Engineer: A phenylalanine on one of the target's helices meets side chains from two binder helices. The target is a bacterial carboxymuconolactone decarboxylase-like domain-containing protein, and the design is a 63-residue minibinder.

Target: MSKDKRLIWHEVAPQGAKALFGIHHYVTTGTNLPEELIHLVFLRVSQINGCAHCIDLHTRDLLKTMPIDKVALLPVWAEVPHLFPEQYRAALAWAEEVTLLSETRASDEAYAAAAAAFPPQDLVDLTITIAAMNAFNRLGAPFRLPVKAQA

Starting binder: MTILQYYLEVRVDDIRRNKGSPDYKENRQSFREIIERYKKDPEMQLDGGVSKKYLDELLEAIN

Backbone model:
Amino acid sequence: MSKDKRLIWHEVAPQGAKALFGIHHYVTTGTNLPEELIHLVFLRVSQINGCAHCIDLHTRDLLKTMPIDKVALLPVWAEVPHLFPEQYRAALAWAEEVTLLSETRASDEAYAAAAAAFPPQDLVDLTITIAAMNAFNRLGAPFRLPVKAQA
Amino acid sequence: MTILQYYLEVRVDDIRRNKGSPDYKENRQSFREIIERYKKDPEMQLDGGVSKKYLDELLEAIN
Repeated sequence: MSKDKRLIWHEVAPQGAKALFGIHHYVTTGTNLPEELIHLVFLRVSQINGCAHCIDLHTRDLLKTMPIDKVALLPVWAEVPHLFPEQYRAALAWAEEVTLLSETRASDEAYAAAAAAFPPQDLVDLTITIAAMNAFNRLGAPFRLPVKAQA
Repeated sequence: MTILQYYLEVRVDDIRRNKGSPDYKENRQSFREIIERYKKDPEMQLDGGVSKKYLDELLEAIN
């Protein structure tokens, strides 16, 4: 029933939504990060934060270039390192570290590993990518945005 | 697909699935008003990754 739905945040606050869409636009069109890596990070962050709306979207985007058997193993990428390139594993480790910041505090070891894998501009852009998706997840999940997937 | 584009398509699907609901006309009208606002905002179109043509296609899908 439509009255059981929560607020549609980007319709209620369009100026705030425009700012967030602008950050997403920067990430996807203004960085040197590979497109597949961006979608990989988007999906992983969304899985950690439990945003169904975001998981559905980013799974669909990632499946355009990555086979289903790899996508299905993304939550446990560290157990199957041979399926993900070294740069992807470094990005995923950093995405988990930054997403869980209140617990990890972005340790010196995690930062050193990320900095070894990415030049400065790319590392900052990756971190912006992670931060942006965390922001979208924290709007999509609490306001329970719907998904395209059908029962 | 952009985040805004995905949201709008989910809204269209939801409206169409609920043609028989008591709030169908209100939901359709509310969506039309949001789309017309976006059609007048080139900055939202750029940042959201949606064009006027695409927005018109969404309006047609809920007719």

Analyst: That is the target's F21, touched by binder I3, L4 and M44. All structures and binding changes here are computed, not measured. Each variant is compared with the reference, the best design so far.

Engineer: In which direction do T2F and V10D push binding?

Analyst: Downward, by prediction. F2 finds target H25, but D10 nearly loses valine's packing against the target loop at P146, V147 and K148. A carboxylate probably suits that largely nonpolar surface poorly, though either replacement could be responsible.

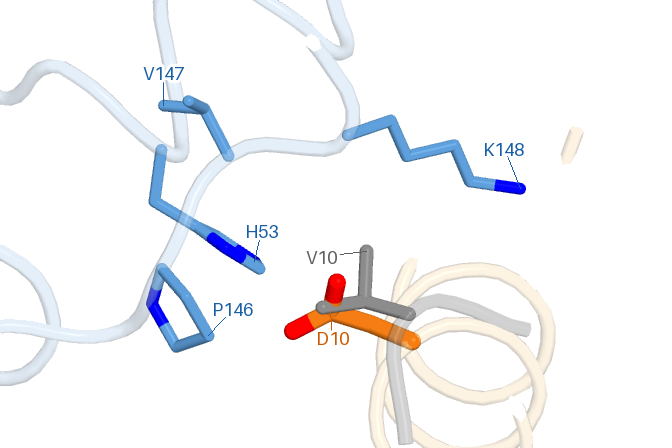
V10D beside target P146, V147 and K148, with the old side chain gray, the new one orange and target residues blue. Throughout, dashed lines are the polar contacts of just the one model drawn; the discussion ignores those that don't recur across predictions.

Engineer: Would I regret ordering R11S with R17G?

Analyst: Probably; predicted binding is far worse, with no reliable placement of the binder. Serine cannot reproduce R11's packing on target I8 and salt bridge to target E11. R17 has no steady contact, but glycine might destabilize its helix.

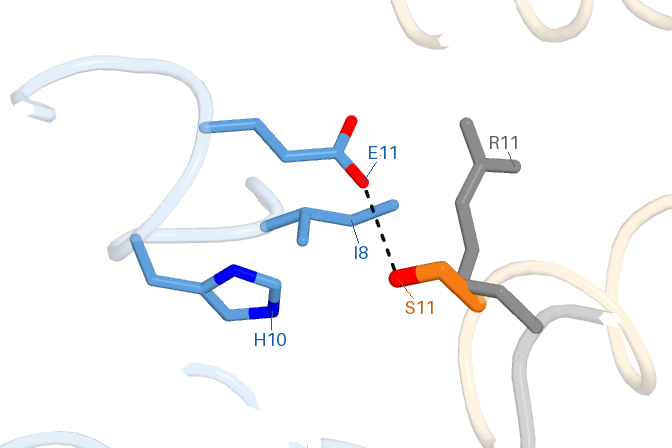
R11S near target I8, H10 and E11.

Engineer: Would I34M with D41E make a stronger or weaker binder?

Analyst: Much weaker, as modelled, and the pose is again uncertain. In the reference, I34 rests on target E11 and loop residue D41 pairs with target K18. Both replacements are conservative, and the contacts don't explain so large a drop.

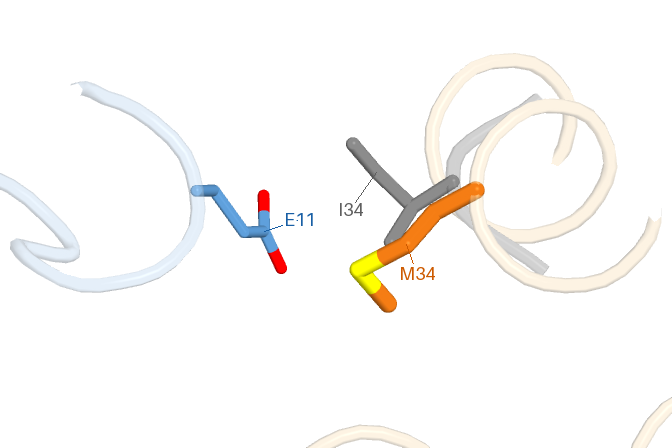
I34M beside target E11.

Engineer: Where does L46H, in the third helix, move binding?

Analyst: Nowhere; the prediction stays about level. Histidine lies against target H25 as leucine does, suggesting some tolerance for polarity. The reference keeps leucine.

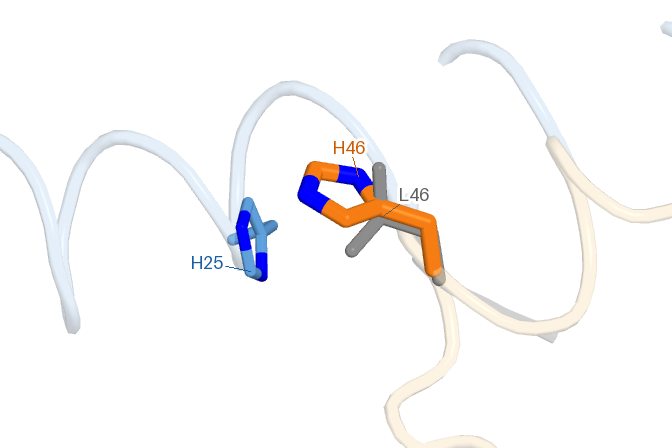
L46H beside target H25.

Engineer: Is I3L plus E9Y an order I'd regret?

Analyst: Probably; computed binding gets worse. In the first helix, L3 keeps target F21, H24 and F136 but loses L57. Y9 touches target K148 without glutamate's salt bridge, and binder M1 loses its hold on target L57 and D61. Any of these losses could contribute.

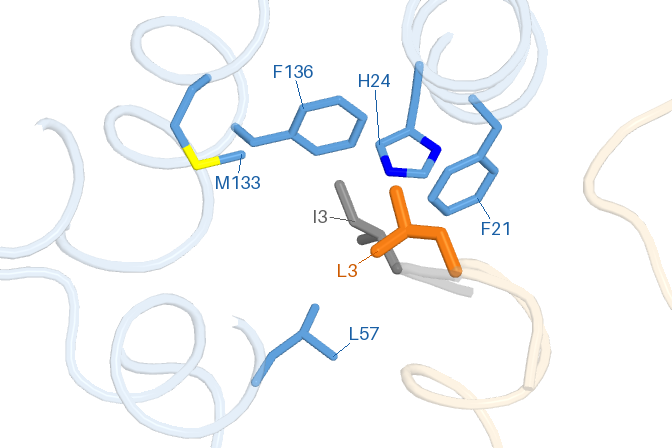
I3L among target F21, H24, L57 and F136.

Engineer: Stronger or weaker with M44F?

Analyst: Weaker, the prediction says. Both side chains pack on target K18 and F21, while binder D14 loses its salt bridge to target K5. Perhaps a rigid ring shifts the binder where flexible methionine adapts.

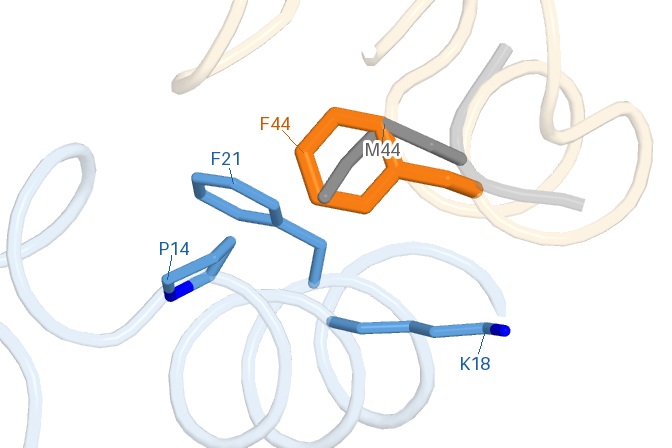
M44F near target P14, K18 and F21.

Engineer: Which way do Y6F and D47Y take binding?

Analyst: Upward in the model, so this variant becomes the reference. F6 gives up tyrosine's hydrogen bonds to target D56 and the K148 backbone, yet still packs on both, plus H53 and L57. Where D47 meets only target G22, Y47 also covers F21 and H25, plausibly burying more nonpolar surface. Binder D13 gains a salt bridge to K148. Neither replacement can be credited alone.

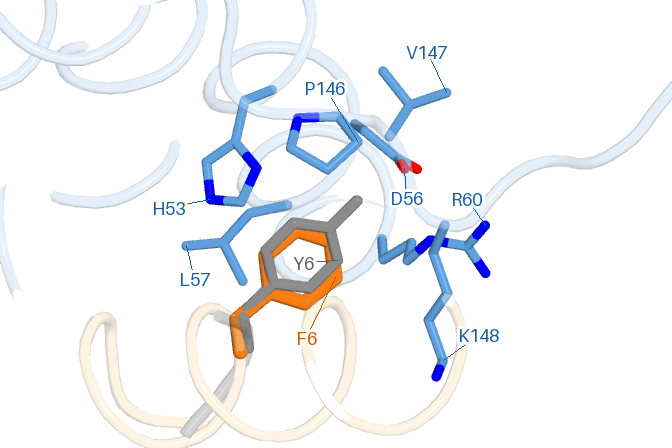
Y6F among target H53, D56, L57 and K148.

Engineer: Would I be sorry to order I3P with D23E?

Analyst: No, predicted binding improves, and both enter the reference. P3 keeps target F21, H24 and F136, though not L57, while E23 in the second helix makes no steady contact. Proline often fits a helix's first turn and may stiffen it, but the contacts don't account for the gain.

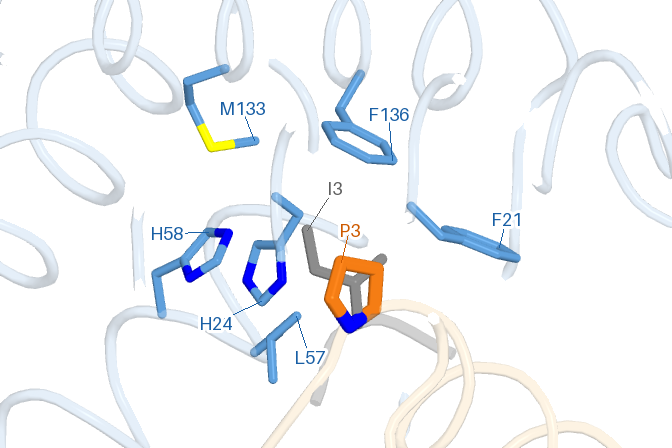
I3P near target F21, H24, L57 and F136.

Engineer: Would you call F6I with R17Y stronger or weaker?

Analyst: Far weaker, by computation. I6 retains target L57 and K148 but loses H53 and D56, suggesting that isoleucine cannot span the ring's footprint. Y17 has no steady partner, where arginine only grazes target Q150.

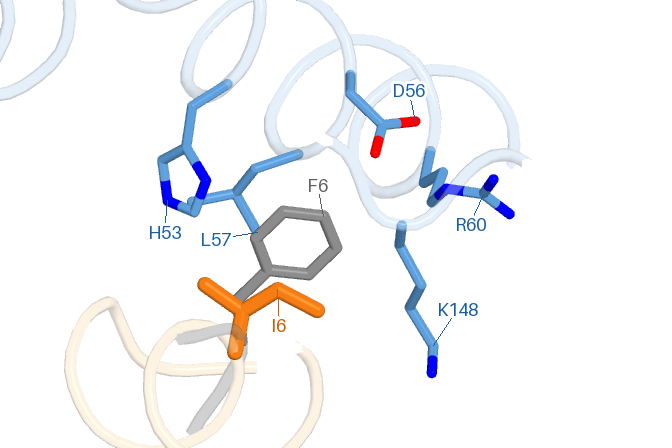
F6I among target H53, D56, L57 and K148.

Engineer: In which direction do L4W and Y7Q send binding?

Analyst: Downward, as predicted. W4 keeps target F21 and adds H10. Q7 keeps target H10 and L145 and adds F21, but loses I8, H53 and the hydrogen bond to E11. Binder P3 also slips off target F136. This variant can't separate the two replacements.

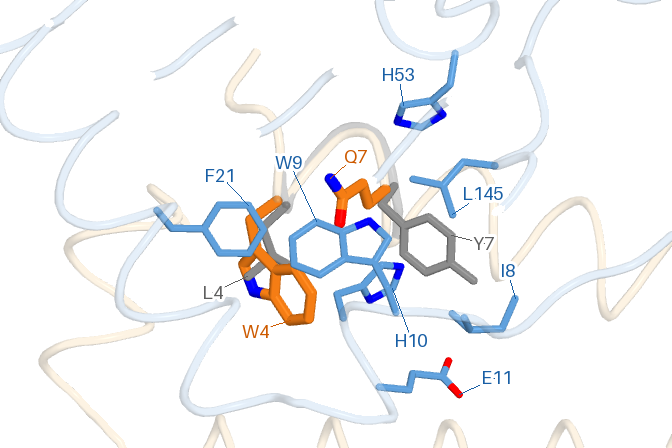
Y7Q and L4W near target H10, F21, H53 and L145.

Engineer: Is P3A something I'd regret?

Analyst: Not really; expected binding is about unchanged. Alanine keeps target H24 but loses F21 and F136, and binder M1 loses its contacts. New ones, including binder E9's salt bridge to target K148, may compensate. Proline stays, though it seems dispensable.

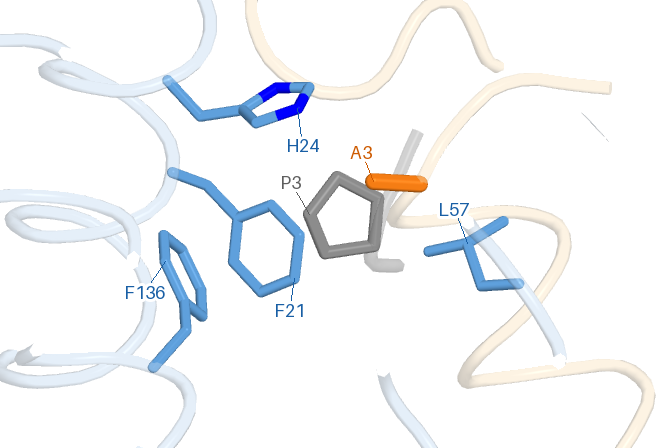
P3A near target F21, H24 and F136.

Engineer: Does F6I with R17E give a stronger or weaker binder?

Analyst: A weaker one, in the prediction. Here I6 holds target H53 and L57 but loses D56 and K148, and E17 has no steady contact. Both isoleucine variants shrink this patch, which argues for the ring, although both also remove R17.

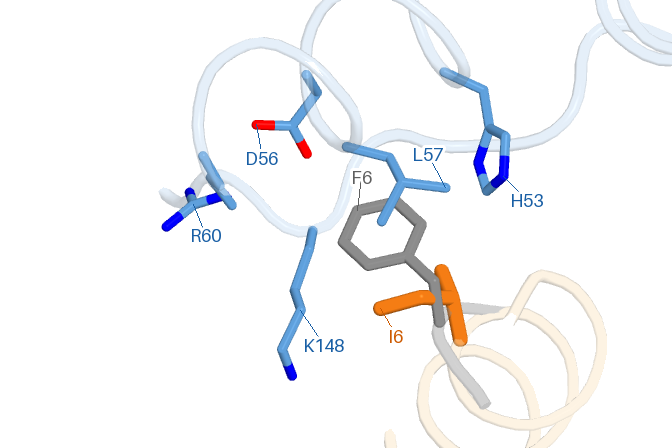
F6I amid target H53, D56, L57 and K148.

Engineer: Where do R37Q and L46M push binding?

Analyst: Nowhere much, as modelled, so the reference stands. In the second helix, Q37 only brushes target P14, as arginine does, while M46 loosens contact with target H25. Binder Y38 gains a hydrogen bond to the backbone of target H10. Both replaced positions look peripheral.

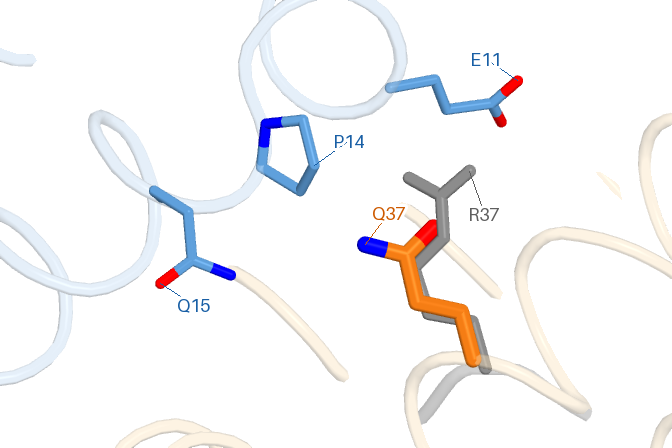
R37Q near target E11, P14 and Q15.

Engineer: Would I regret M1S with G48F?

Analyst: Probably; predicted binding falls sharply. Serine loses M1's packing on target L57 and backbone hydrogen bond to D61. F48 presses on target A17, K18 and F21, which binder M44 stops touching. Since P3A loses the same M1 contacts at little cost, crowding by F48 is a plausible but unproven cause.

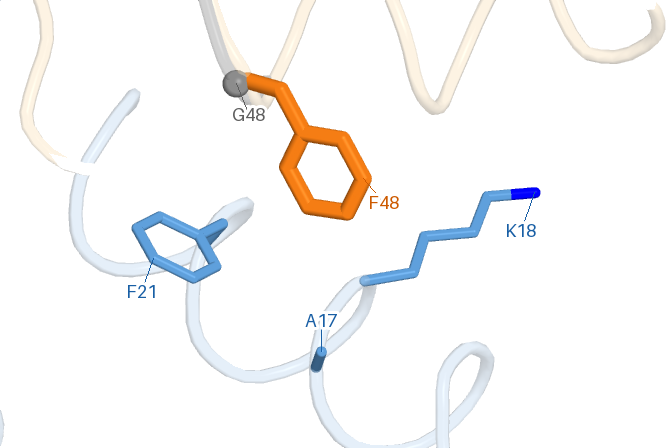
G48F beside target A17, K18 and F21.

Engineer: Stronger or weaker for L4K with E43I?

Analyst: Far weaker by prediction, with no trustworthy pose. Lysine brings a charge to where L4 meets target F21, and isoleucine cannot form E43's salt bridge to target K18. Either mismatch could be costly.

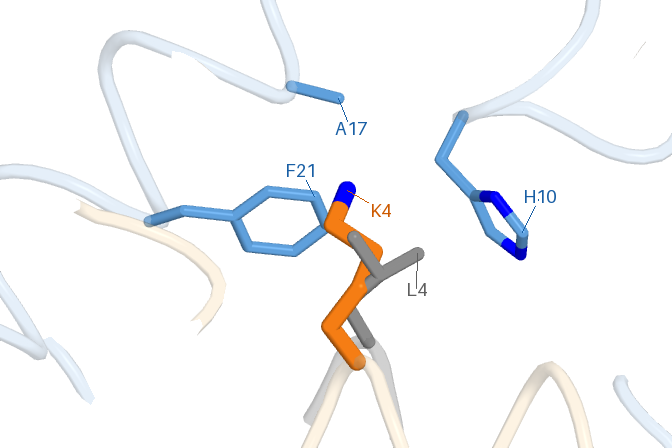
L4K laid onto the earlier design's pose, near target H10, A17 and F21.

Engineer: Which way does Y7Q alone move binding?

Analyst: Upward, by prediction, making it the reference. Glutamine keeps target H10 and L145 and adds W9, giving up I8, H53 and the hydrogen bond to E11. Binder L4 now reaches target H10, and F6 reaches target R60, so the slimmer side chain may let the helix settle better. This also points to L4W as the liability in the earlier pair.

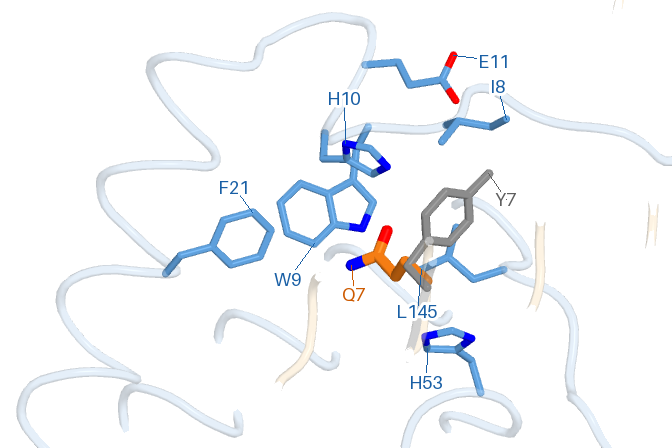
Y7Q near target W9, H10, H53 and L145.

Engineer: Which design comes out best overall?

Analyst: That variant, carrying I3P, Y6F, Y7Q, D23E and D47Y. It is predicted to bind far better than the start, with a confidently modelled interface.

Final binder: MTPLQFQLEVRVDDIRRNKGSPEYKENRQSFREIIERYKKDPEMQLYGGVSKKYLDELLEAIN

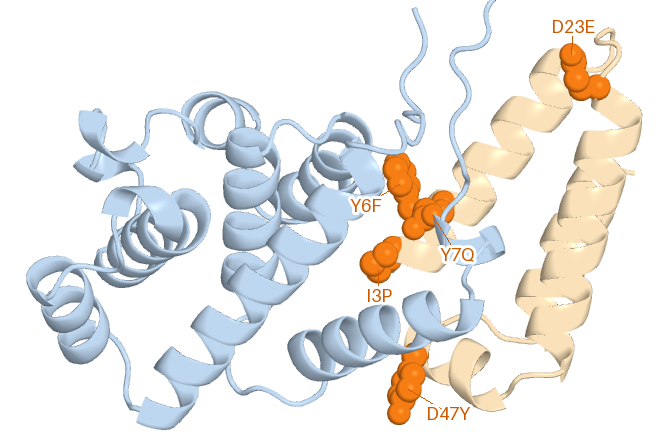
The final complex, with the target pale blue, the binder pale orange and side chains that differ from the start as orange spheres.

Engineer: What does this target want from a binder?

Analyst: The predictions favor nonpolar coverage of target F21 by binder P3, L4, M44 and Y47, with the tyrosine extending to target G22 and H25. Along the first helix, they favor an aromatic ring at position 6 against target H53 and L57, glutamine over tyrosine at 7, and a small hydrophobe at 10 against the target's P146 loop. Around these sit complementary charges: binder R11 with target E11, D13 with K148, D14 with K5, and D41 and E43 with K18. Positions 37 and 46 look tolerant, and 3 accepts alanine.

They disfavor extra bulk at binder positions 4 and 44. On evidence from paired replacements only, they also disfavor a large residue at 48, isoleucine at 6, charge at 4 or 10, and losing the salt bridges at 11 or 43.